Target, an LppA-like lipoprotein from unclassified Microbacterium (possibly one domain of it): MSSVAVLALTGFTMMGCAVAERPTLEQAKTETEAVMQLIADEVPDGVVKVVTPDPTYLACGDDTYYATLRWGVTPGPEFDGEAFVDALPGRLGKDFVVAETVDIKSPAVALDHASGALLDVKVLEVDGGIVVDLLGLTPCGVGQPPTE
Starting binder, a 75-residue minibinder: DEIYKKIKEILLKKNKKINEEILKELKESLDKKEKKDVEIFLKILSKYGYDLPPDKKFVREILQIIFYFEYEAKK

Here is the predicted structure of the unmutated complex.
Amino acid sequence: MSSVAVLALTGFTMMGCAVAERPTLEQAKTETEAVMQLIADEVPDGVVKVVTPDPTYLACGDDTYYATLRWGVTPGPEFDGEAFVDALPGRLGKDFVVAETVDIKSPAVALDHASGALLDVKVLEVDGGIVVDLLGLTPCGVGQPPTE
Amino acid sequence: DEIYKKIKEILLKKNKKINEEILKELKESLDKKEKKDVEIFLKILSKYGYDLPPDKKFVREILQIIFYFEYEAKK
Repeated sequence: MSSVAVLALTGFTMMGCAVAERPTLEQAKTETEAVMQLIADEVPDGVVKVVTPDPTYLACGDDTYYATLRWGVTPGPEFDGEAFVDALPGRLGKDFVVAETVDIKSPAVALDHASGALLDVKVLEVDGGIVVDLLGLTPCGVGQPPTE
Repeated sequence: DEIYKKIKEILLKKNKKINEEILKELKESLDKKEKKDVEIFLKILSKYGYDLPPDKKFVREILQIIFYFEYEAKK
């Protein structure tokens, strides 16, 4: 019996499982919430409030949709919003890239995540306090948006 | 109002013809000062064809301005 030299079919198998796979709407939302939590975790003594528990979904134009997610993170005392947004990209690591967006007067930074999520971070004064306002736009996902 | 002018600038930058009715409806929605104004704003944009197919960068820019001026309107 000869030994069988079965060849390297393994060279691209692991990468193939990630290629061109689009998430479901729920997966995209959950993944984007995890990304938003990484940002929220950088807020000293931050307390997260989900502003939009029923997010708005928008069409991507190919039978996929993305969600718009908004959280408010209340920081602890003596929070310096400008220092926070300036330091934030360096704390988050290489999966986050600073993006261009519209100019506003409050401390803000726009980030693109390797997952395809878009994240906007700004420090605002709302309802008598300071809040770190997080906006997350999920990657395009497959499925039917909830309607109720 | 200044939010009205900034939204108009963004819509014109995208080479969209702006119906004054959309701007009036958007301003009335923002003046109601409800926490859900952003969702209503997006539905108004959709009513006038701005979400088909929505450019995420455009939506990101609009929401950044709405949320910023939501704060300004409430101080």

The site on the target is a face of β-strands with loops at its edge. Leu58, Leu118, Leu135 and Leu137 give it greasy ground, Asp112 and Asp120 add negative charge, and Arg70 and Lys122 add positive charge. The starting binder meets it mostly with helix 4. There Lys56 and Arg60 combine packing with polar contacts, while Val59 and Leu63 cover nonpolar ground. Ile10 on helix 1 reaches the target's Val102.

No binder here has been made or tested; the structures are computed, and so are the effects on binding. Each trial is compared with the parent, the best design so far.

## Trial 1: P53W, K56N, F67Q

Q: In the binder, Pro53 lightly brushes the target's Ala59, Cys60 and Gly61. Lys56 lies against Tyr66, Leu118 and Leu137 and hydrogen-bonds to the backbone of Gly116 and Thr138. Phe67 rests on Arg70. Do P53W, K56N and F67Q together reduce binding to the target?

A: Yes, they are predicted to reduce it, and the parent stays as it is. The modelled complex has no settled arrangement, so new contacts can't be read. One likely factor is that Asn is shorter than Lys and less able to keep both the packing and the hydrogen bonds, but the three mutations are not separated.

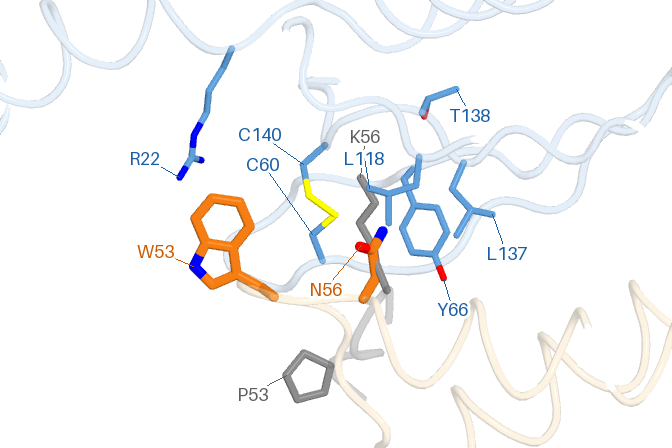
K56N and P53W near the target's Tyr66, Leu118 and Leu137, with the old side chains in gray, the new ones in orange and the target's residues in blue. Here and below, any dashes link polar atoms that lie close in one sampled model; the text counts only contacts that most of the models share.

## Trial 2: K56S, R60V, E70D

Q: Lys56 has the contacts just described. Arg60 forms salt bridges with the target's Asp112 and Asp120, hydrogen-bonds to the backbone of Leu111 and Leu119, and packs against Leu118. Glu70 pairs with Arg70. If K56S, R60V and E70D went into the binder, would the complex be more or less stable?

A: Less stable, by prediction, so the parent is unchanged. Again the binder's placement is uncertain. Val carries no charge and cannot pair with the two aspartates, which may be part of the problem, though Ser56 and Asp70 arrive at the same time.

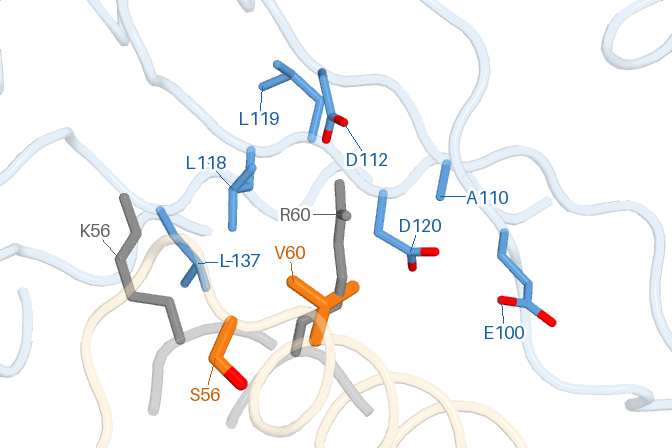
R60V and K56S beside the target's Asp112, Leu118, Asp120 and Leu137.

## Trial 3: R60V

Q: Now one mutation stands alone. The parent's Arg60 still holds the target's Asp112 and Asp120 and the backbone of Leu111 and Leu119. Is R60V expected to be affinity-enhancing or affinity-reducing?

A: Expected to be reducing; Arg60 stays in the parent. No reliable placement emerges for the variant, but this time the predicted loss belongs to a single mutation. The likely reason is charge: a nonpolar Val cannot replace Arg's salt bridges.

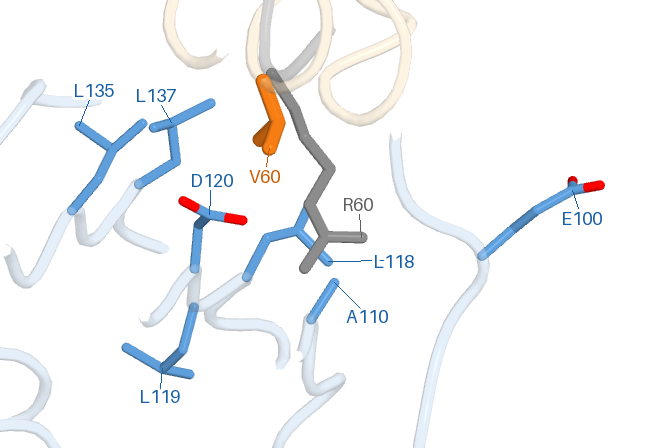
R60V alone, near the target's Leu118, Leu119 and Asp120.

## Trial 4: E39L, L63A, Y68F

Q: Glu39 on helix 3 only grazes the target's Thr56. Leu63 sits against Thr68 and Leu135, and Tyr68 covers Ile104, Lys105 and Ser106. Do E39L, L63A and Y68F reduce binding to the target?

A: Yes, binding is predicted to fall, and none of the three is kept. The variant's pose is unresolved. Ala is smaller than Leu and probably covers less of the nonpolar ground at Leu135, but the trial cannot say how much each mutation matters.

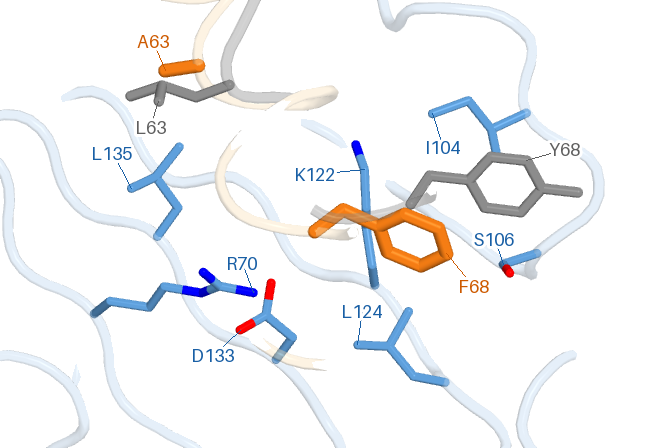
Y68F and L63A near the target's Ile104, Ser106 and Leu135.

## Trial 5: V59D, R60K, E61T, Y71R

Q: Val59 packs against the target's Leu58 and Leu137, and Arg60 makes its salt bridges and hydrogen bonds. Glu61 touches Val102, while Tyr71 lies on Leu124 and Val126. If V59D, R60K, E61T and Y71R went into the binder, would the complex be more or less stable?

A: Less stable, according to the prediction, and the parent carries on unaltered. No dependable set of contacts replaces the old one. A plausible culprit is V59D, which puts a charge where two leucines had a nonpolar partner. The other three mutations may contribute too.

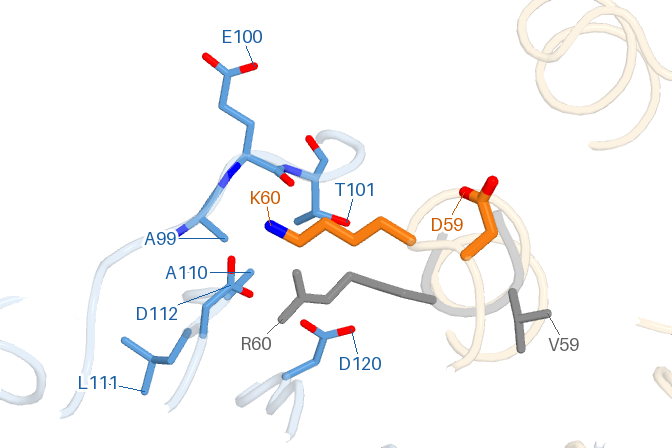
R60K and V59D laid onto the earlier design's pose, near the target's Asp112 and Asp120.

## Trial 6: K56R, F67I, E70V

Q: Lys56 packs on the target's Tyr66, Leu118 and Leu137 and hydrogen-bonds to the backbone of Gly116 and Thr138. Phe67 touches Arg70, and Glu70 forms a salt bridge with that same Arg70. Are K56R, F67I and E70V expected to be affinity-enhancing or affinity-reducing?

A: Expected to be enhancing, and all three join the parent. Arg56 keeps both hydrogen bonds and its contacts with Tyr66 and Leu118. Ile67 touches Arg70, Lys122 and Leu135, whereas Val70 has no lasting contact. Elsewhere, binder Lys57 gains a salt bridge with the target's Asp112, while Arg60 loses its bridge to Asp120. A nonpolar side chain at 67 probably suits Leu135, but the gain belongs to the group.

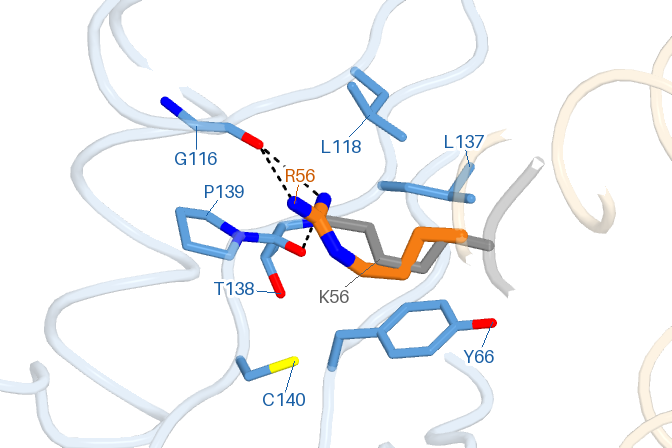
K56R near the target's Tyr66, Gly116, Leu118 and Thr138.

## Trial 7: V38F, S46R, G49Q, Q64S

Q: Val38 rests on the target's Arg70. Ser46 hydrogen-bonds to the backbone of Tyr57, and Gly49 makes no steady contact. Gln64 lies along Val102, Asp120 and Lys122 and hydrogen-bonds to Asp120. Do V38F, S46R, G49Q and Q64S reduce binding to the target?

A: No, they are predicted to increase it, and all four are carried forward. Phe38 stays on Arg70. Arg46 reaches Leu58 and Glu148, with a hydrogen bond to the backbone of Glu148, and Gln49 bonds to the backbone of Ala59. Ser64 hydrogen-bonds to Asp120 and Lys122, and its own backbone also bonds to Lys122. Longer polar side chains at 46 and 49 probably help by reaching more of the target, though no mutation is tested alone.

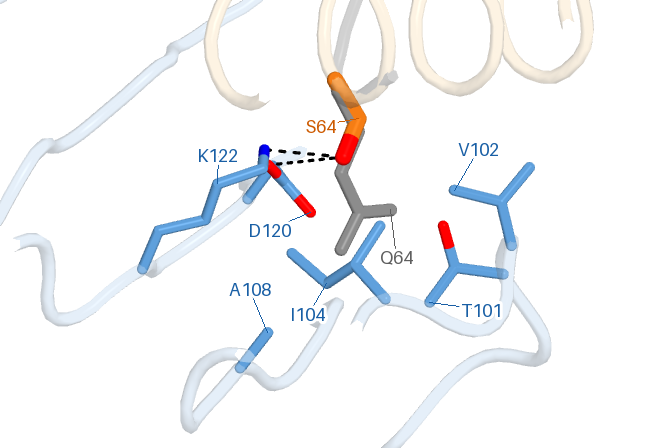
Q64S near the target's Val102, Asp120 and Lys122.

## Trial 8: E39V

Q: In the parent, Glu39 merely skims the target's Thr52 and Thr56. If E39V went into the binder, would the complex be more or less stable?

A: About equally stable, by prediction, so the parent keeps Glu39. Val39 skims the same two threonines. Binder Ile67 regains Lys122 while Ile10 loses Val102. With so little contact at 39 before or after, a small effect is unsurprising.

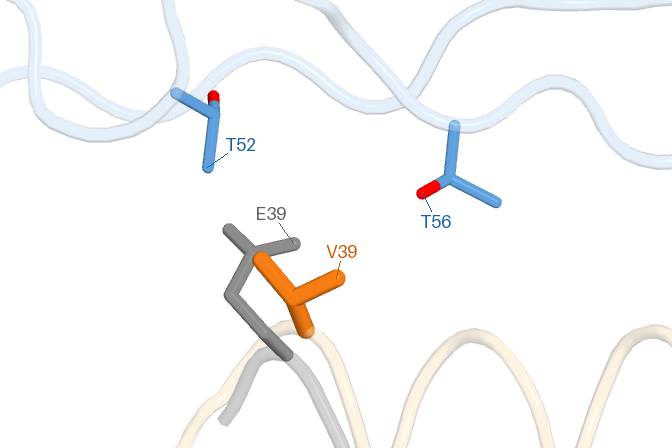
E39V beside the target's Thr52 and Thr56.

## Trial 9: Y50K, P54I, E61K, S64Y

Q: Tyr50 packs against the target's Ala59, and Pro54 just reaches Cys60. Glu61 touches Val102. Ser64 hydrogen-bonds to Asp120 and Lys122 through its side chain, and to Lys122 through its backbone. Are Y50K, P54I, E61K and S64Y expected to be affinity-enhancing or affinity-reducing?

A: Expected to be reducing, so all four are dropped. Lys50 and Ile54 have no lasting contact, and Lys61 only grazes Glu100. Tyr64 covers more residues, among them Thr101, Ile104 and Ala108, but the hydrogen bonds of Ser64 are gone. Extra aromatic surface may not repay that polar loss, although the other mutations cloud the comparison.

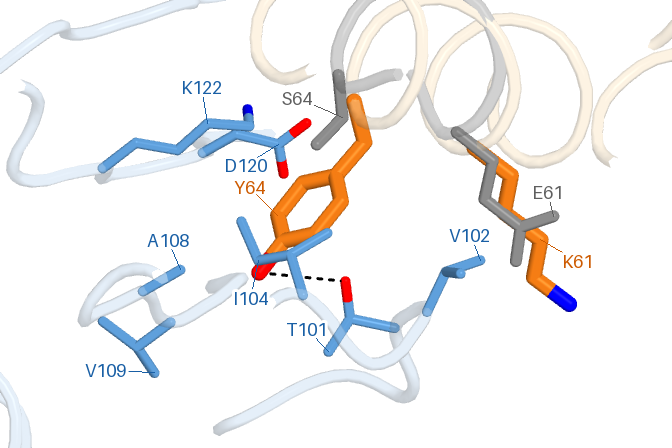
S64Y and E61K near the target's Ile104, Ala108, Asp120 and Lys122.

## Trial 10: I3M, E39N, Y71E

Q: Ile3 makes no steady contact with the target, and Glu39 brushes Thr52 and Thr56. Tyr71 packs on Leu124, Val126 and Val131 and hydrogen-bonds to Asp133. Do I3M, E39N and Y71E reduce binding to the target?

A: No, the prediction is that they increase it, and the parent takes on all three. Met3 still touches nothing, and Asn39 grazes Thr52. Glu71 gives up Val131 and Asp133 but keeps Leu124 and Val126 and forms a salt bridge with the target's Arg70. That pairing of opposite charges is the likeliest benefit, though the trial does not isolate it.

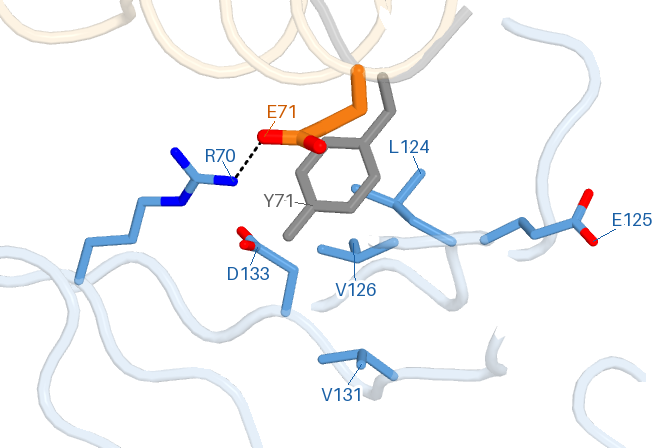
Y71E near the target's Arg70, Leu124 and Val126.

## Trial 11: L42A

Q: Leu42 on helix 3 packs against the target's Thr56. If L42A went into the binder, would the complex be more or less stable?

A: More stable, as predicted, and Ala42 enters the parent. It still touches Thr56. Around it, binder Phe38 gains Thr68 and Leu135, and Asn39 gains a hydrogen bond to the backbone of Asp54, while Tyr50 loses Ala59. The smaller side chain may leave room for its neighbors to settle closer. Here the improvement does belong to one mutation.

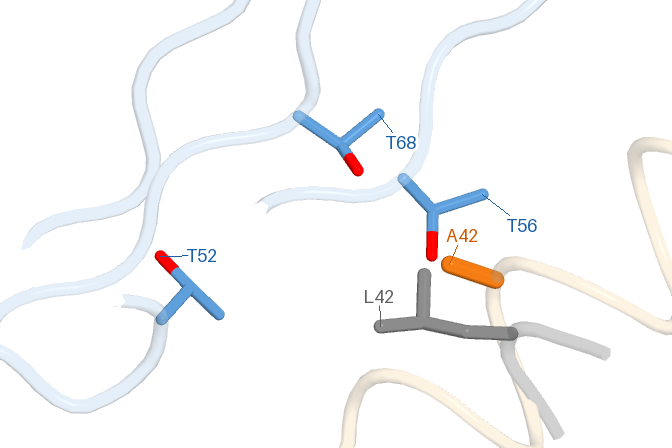
L42A near the target's Thr52, Thr56 and Thr68.

## Trial 12: K16P, E61K, E72Y

Q: Lys16 and Glu72 have no steady contact with the target. Glu61 packs on Val102 but sits close to Glu100, which has the same charge. Are K16P, E61K and E72Y expected to be affinity-enhancing or affinity-reducing?

A: Expected to be reducing, so the parent stands. Yet Lys61 keeps Val102 and forms a salt bridge with Glu100, which looks favorable. Pro16 touches nothing, and Tyr72 only grazes Ser106. The contacts do not explain the predicted loss.

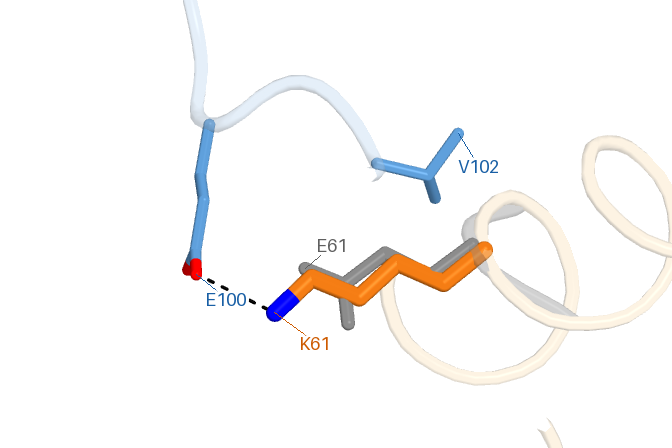
E61K beside the target's Glu100 and Val102.

## Trial 13: R56F, K57W, V59W, I67Q

Q: Arg56 packs on the target's Tyr66 and Leu118 and hydrogen-bonds to the backbone of Gly116 and Thr138. Lys57 pairs with Asp112, Val59 sits on Leu58 and Leu137, and Ile67 touches Arg70, Lys122 and Leu135. Do R56F, K57W, V59W and I67Q reduce binding to the target?

A: Yes, and the predicted reduction is large; the parent is untouched. The interface can't be placed with any certainty. Phe56 and Trp57 both remove positive charge, and Trp57 cannot pair with Asp112, which probably hurts. The share of each mutation remains unknown.

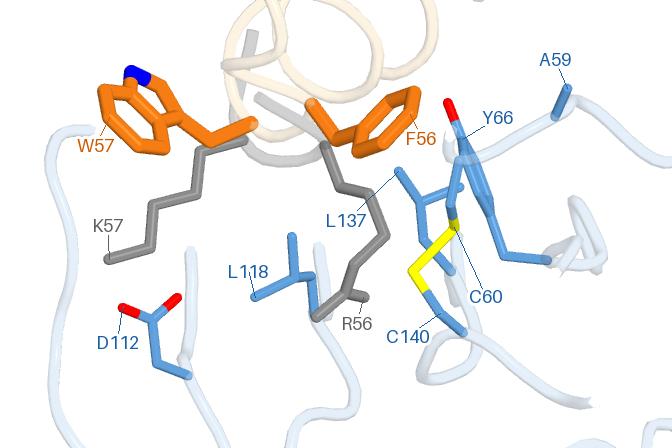
R56F and K57W laid onto the earlier design's pose, near the target's Tyr66, Asp112 and Leu118.

## Trial 14: K43Y, Q49I, R56Y

Q: Lys43 packs on the target's Thr56. Gln49 lies on Ala59 and hydrogen-bonds to its backbone. Arg56 has the same packing and hydrogen bonds as before. If K43Y, Q49I and R56Y went into the binder, would the complex be more or less stable?

A: Much less stable, by prediction, and nothing is carried forward. Tyr56 packs on Tyr66, Leu118 and Leu137 but makes neither of Arg56's hydrogen bonds. Ile49, being nonpolar, cannot replace Gln49's bond either. Tyr43 only skims Thr56. Lost polar contacts are the likely common thread.

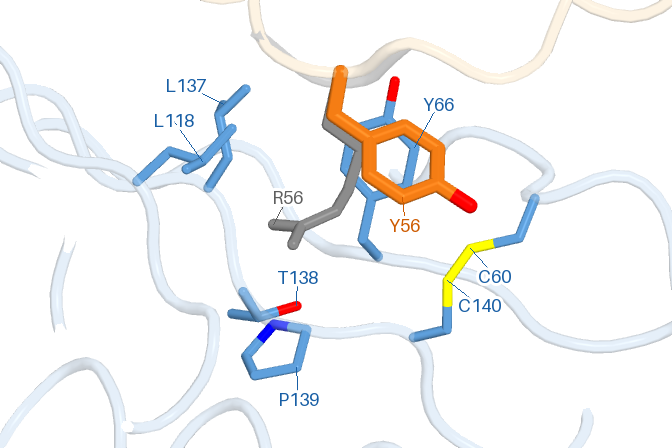
R56Y near the target's Tyr66, Leu118, Leu137 and Thr138.

## Trial 15: F38L, R56K, Y68S

Q: Phe38 packs on the target's Thr52, Thr68, Arg70 and Leu135. Arg56 holds Tyr66, Leu118 and the backbone of Gly116 and Thr138. Tyr68 covers Ile104 and Ser106. Are F38L, R56K and Y68S expected to be affinity-enhancing or affinity-reducing?

A: Expected to be reducing, so the parent keeps its residues. Leu38 touches the same four residues, and Lys56 retains both hydrogen bonds and adds Leu137. Ser68 only grazes Ile104, Lys122 and Leu124. The clearest change is therefore at 68, where a small Ser probably covers too little, but the other two mutations can't be cleared.

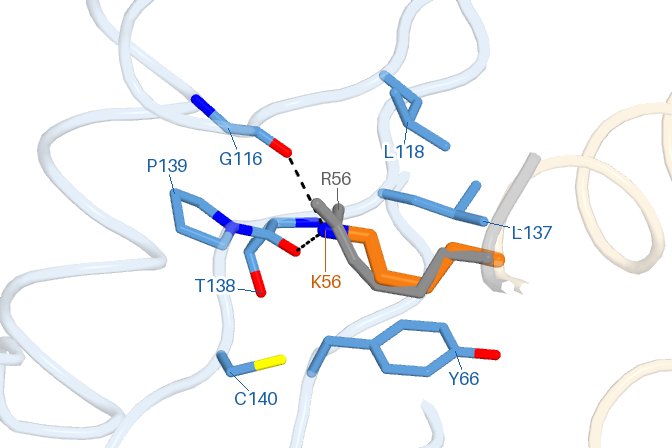
R56K near the target's Tyr66, Gly116, Leu118 and Leu137.

## Trial 16: E2T, N19D, Y48N

Q: Glu2, Asn19 and Tyr48 all lack steady contact with the target. Do E2T, N19D and Y48N reduce binding to it?

A: No, they are predicted to increase it, and all three enter the parent. None of the new residues touches the target. Binder Lys14 gains a salt bridge with Glu100, while Lys43 loses Thr56 and Val59 loses Leu58. These mixed shifts do not clearly account for the gain.

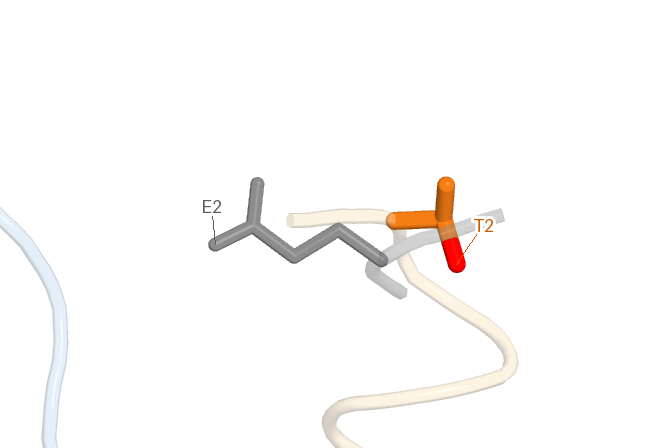
E2T, with no target residue close enough to be drawn.

## Trial 17: K6R, K33I, F58V, S64T

Q: Lys6 on helix 1 forms a salt bridge with the target's Asp103 and hydrogen-bonds to its backbone. Lys33 and Phe58 have no steady contact. Ser64 packs on Val102 and hydrogen-bonds to Asp120 and Lys122, with another bond from its backbone to Lys122. If K6R, K33I, F58V and S64T went into the binder, would the complex be more or less stable?

A: Much less stable, the prediction says, and the parent remains. Arg6 keeps the backbone hydrogen bond but not the salt bridge. Thr64 holds on to Asp120 but loses its hydrogen bonds with Lys122. Ile33 and Val58 touch nothing. Binder Lys13 and Lys14 also lose Glu100, and Arg46 loses its salt bridge with Glu148. Fewer charge pairs may explain much of the drop, whichever mutation is behind it.

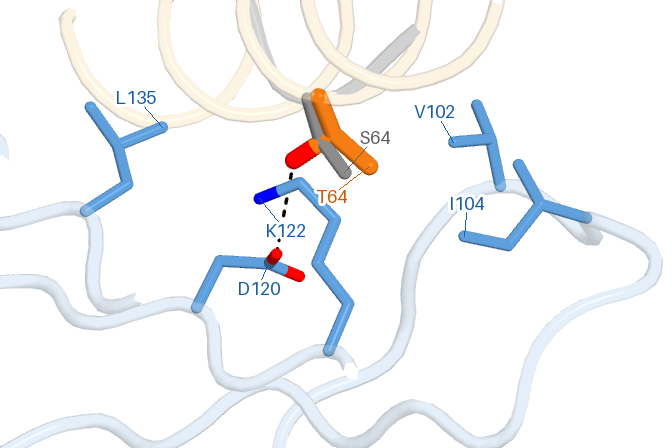
S64T near the target's Val102, Asp120 and Lys122.

## Trial 18: K6Q, I10Q, E72Y

Q: Lys6 holds the target's Asp103 as before, Ile10 lightly meets Val102, and Glu72 makes no steady contact. Are K6Q, I10Q and E72Y expected to be affinity-enhancing or affinity-reducing?

A: Expected to be reducing; the parent does not change. Gln6 merely grazes Asp103, as expected for an uncharged side chain that cannot form a salt bridge. Gln10 packs on Val102, and Tyr72 skims Ser106, Leu124 and Glu125. Binder Lys13 swaps Glu100 for Asp103, and Arg46 loses its salt bridge with Glu148. The loss at Lys6 is a reasonable suspect, not a proven one.

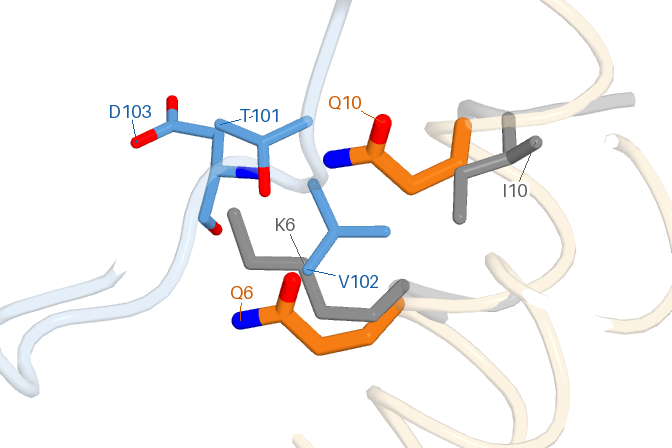
K6Q and I10Q near the target's Val102 and Asp103.

## Trial 19: E72Y

Q: Glu72, near the end of helix 4, has no steady contact with the target. Does E72Y on its own reduce binding?

A: Yes, it is predicted to reduce it, so Glu72 stays. Tyr72 makes no steady contact either, and binder Val59 even gains Leu58. Nothing in the contacts explains the result.

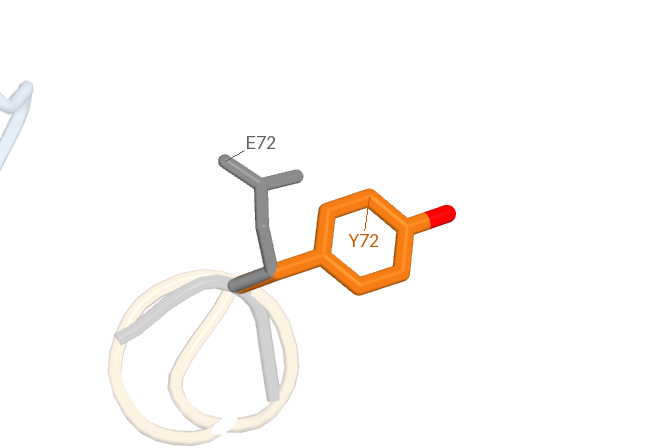
E72Y, with no target residue close enough to be drawn.

## The final design

The best design is the parent that emerged from trial 16, predicted to bind far better than the start.

Final binder: DTMYKKIKEILLKKNKKIDEEILKELKESLDKKEKKDFNIFAKILRKNQYDLPPDRKFVREILSIIIYFVEEAKK

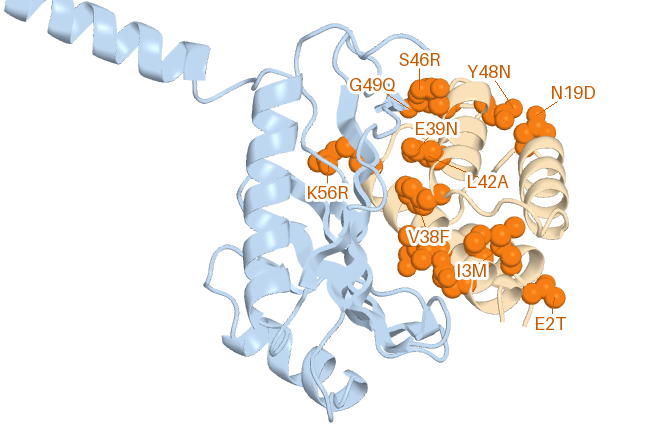
The whole final complex, with the target in pale blue, the binder in pale orange and the side chains that differ from the start as orange spheres.

## What this target wants from a binder

The predictions favor a helix 4 that mixes positive charge with nonpolar packing. Position 60 is the firmest lesson: Arg meets Asp112, Asp120 and nearby backbone, and R60V alone is predicted to weaken binding. Position 56 favors a long, basic side chain that packs by Tyr66 and Leu118 and hydrogen-bonds to the backbone of Gly116 and Thr138. Asn, Ser, Phe and Tyr all sit in losing groups there; Lys keeps the contacts, so Arg's edge over it is unproven. Lys57 adds a partner for Asp112.

Between these, Val59, Leu63 and Ile67 supply nonpolar contact. Charge or bulk at 59, a smaller residue at 63 and Gln at 67 all appear in losing groups. Tyr68 looks worth keeping, and Ser64 seems to fit better than Tyr or Thr, though always with other mutations present. Glu71 offers Arg70 an opposite charge.

On helix 3, Ala42 is favored by a trial of its own, beside Phe38's broad packing. Arg46 and the loop's Gln49 bring useful polar reach. On helix 1, Lys6, Lys13 and Lys14 suit the acidic Asp103 and Glu100.

What to avoid is mainly the loss of charge pairs and backbone hydrogen bonds in exchange for aromatic surface. Two cautions remain. Glu61 sits near Glu100, yet Lys there appears only in losing groups. E72Y is predicted to hurt even alone, for no visible reason, so a position without contacts is not automatically free to change.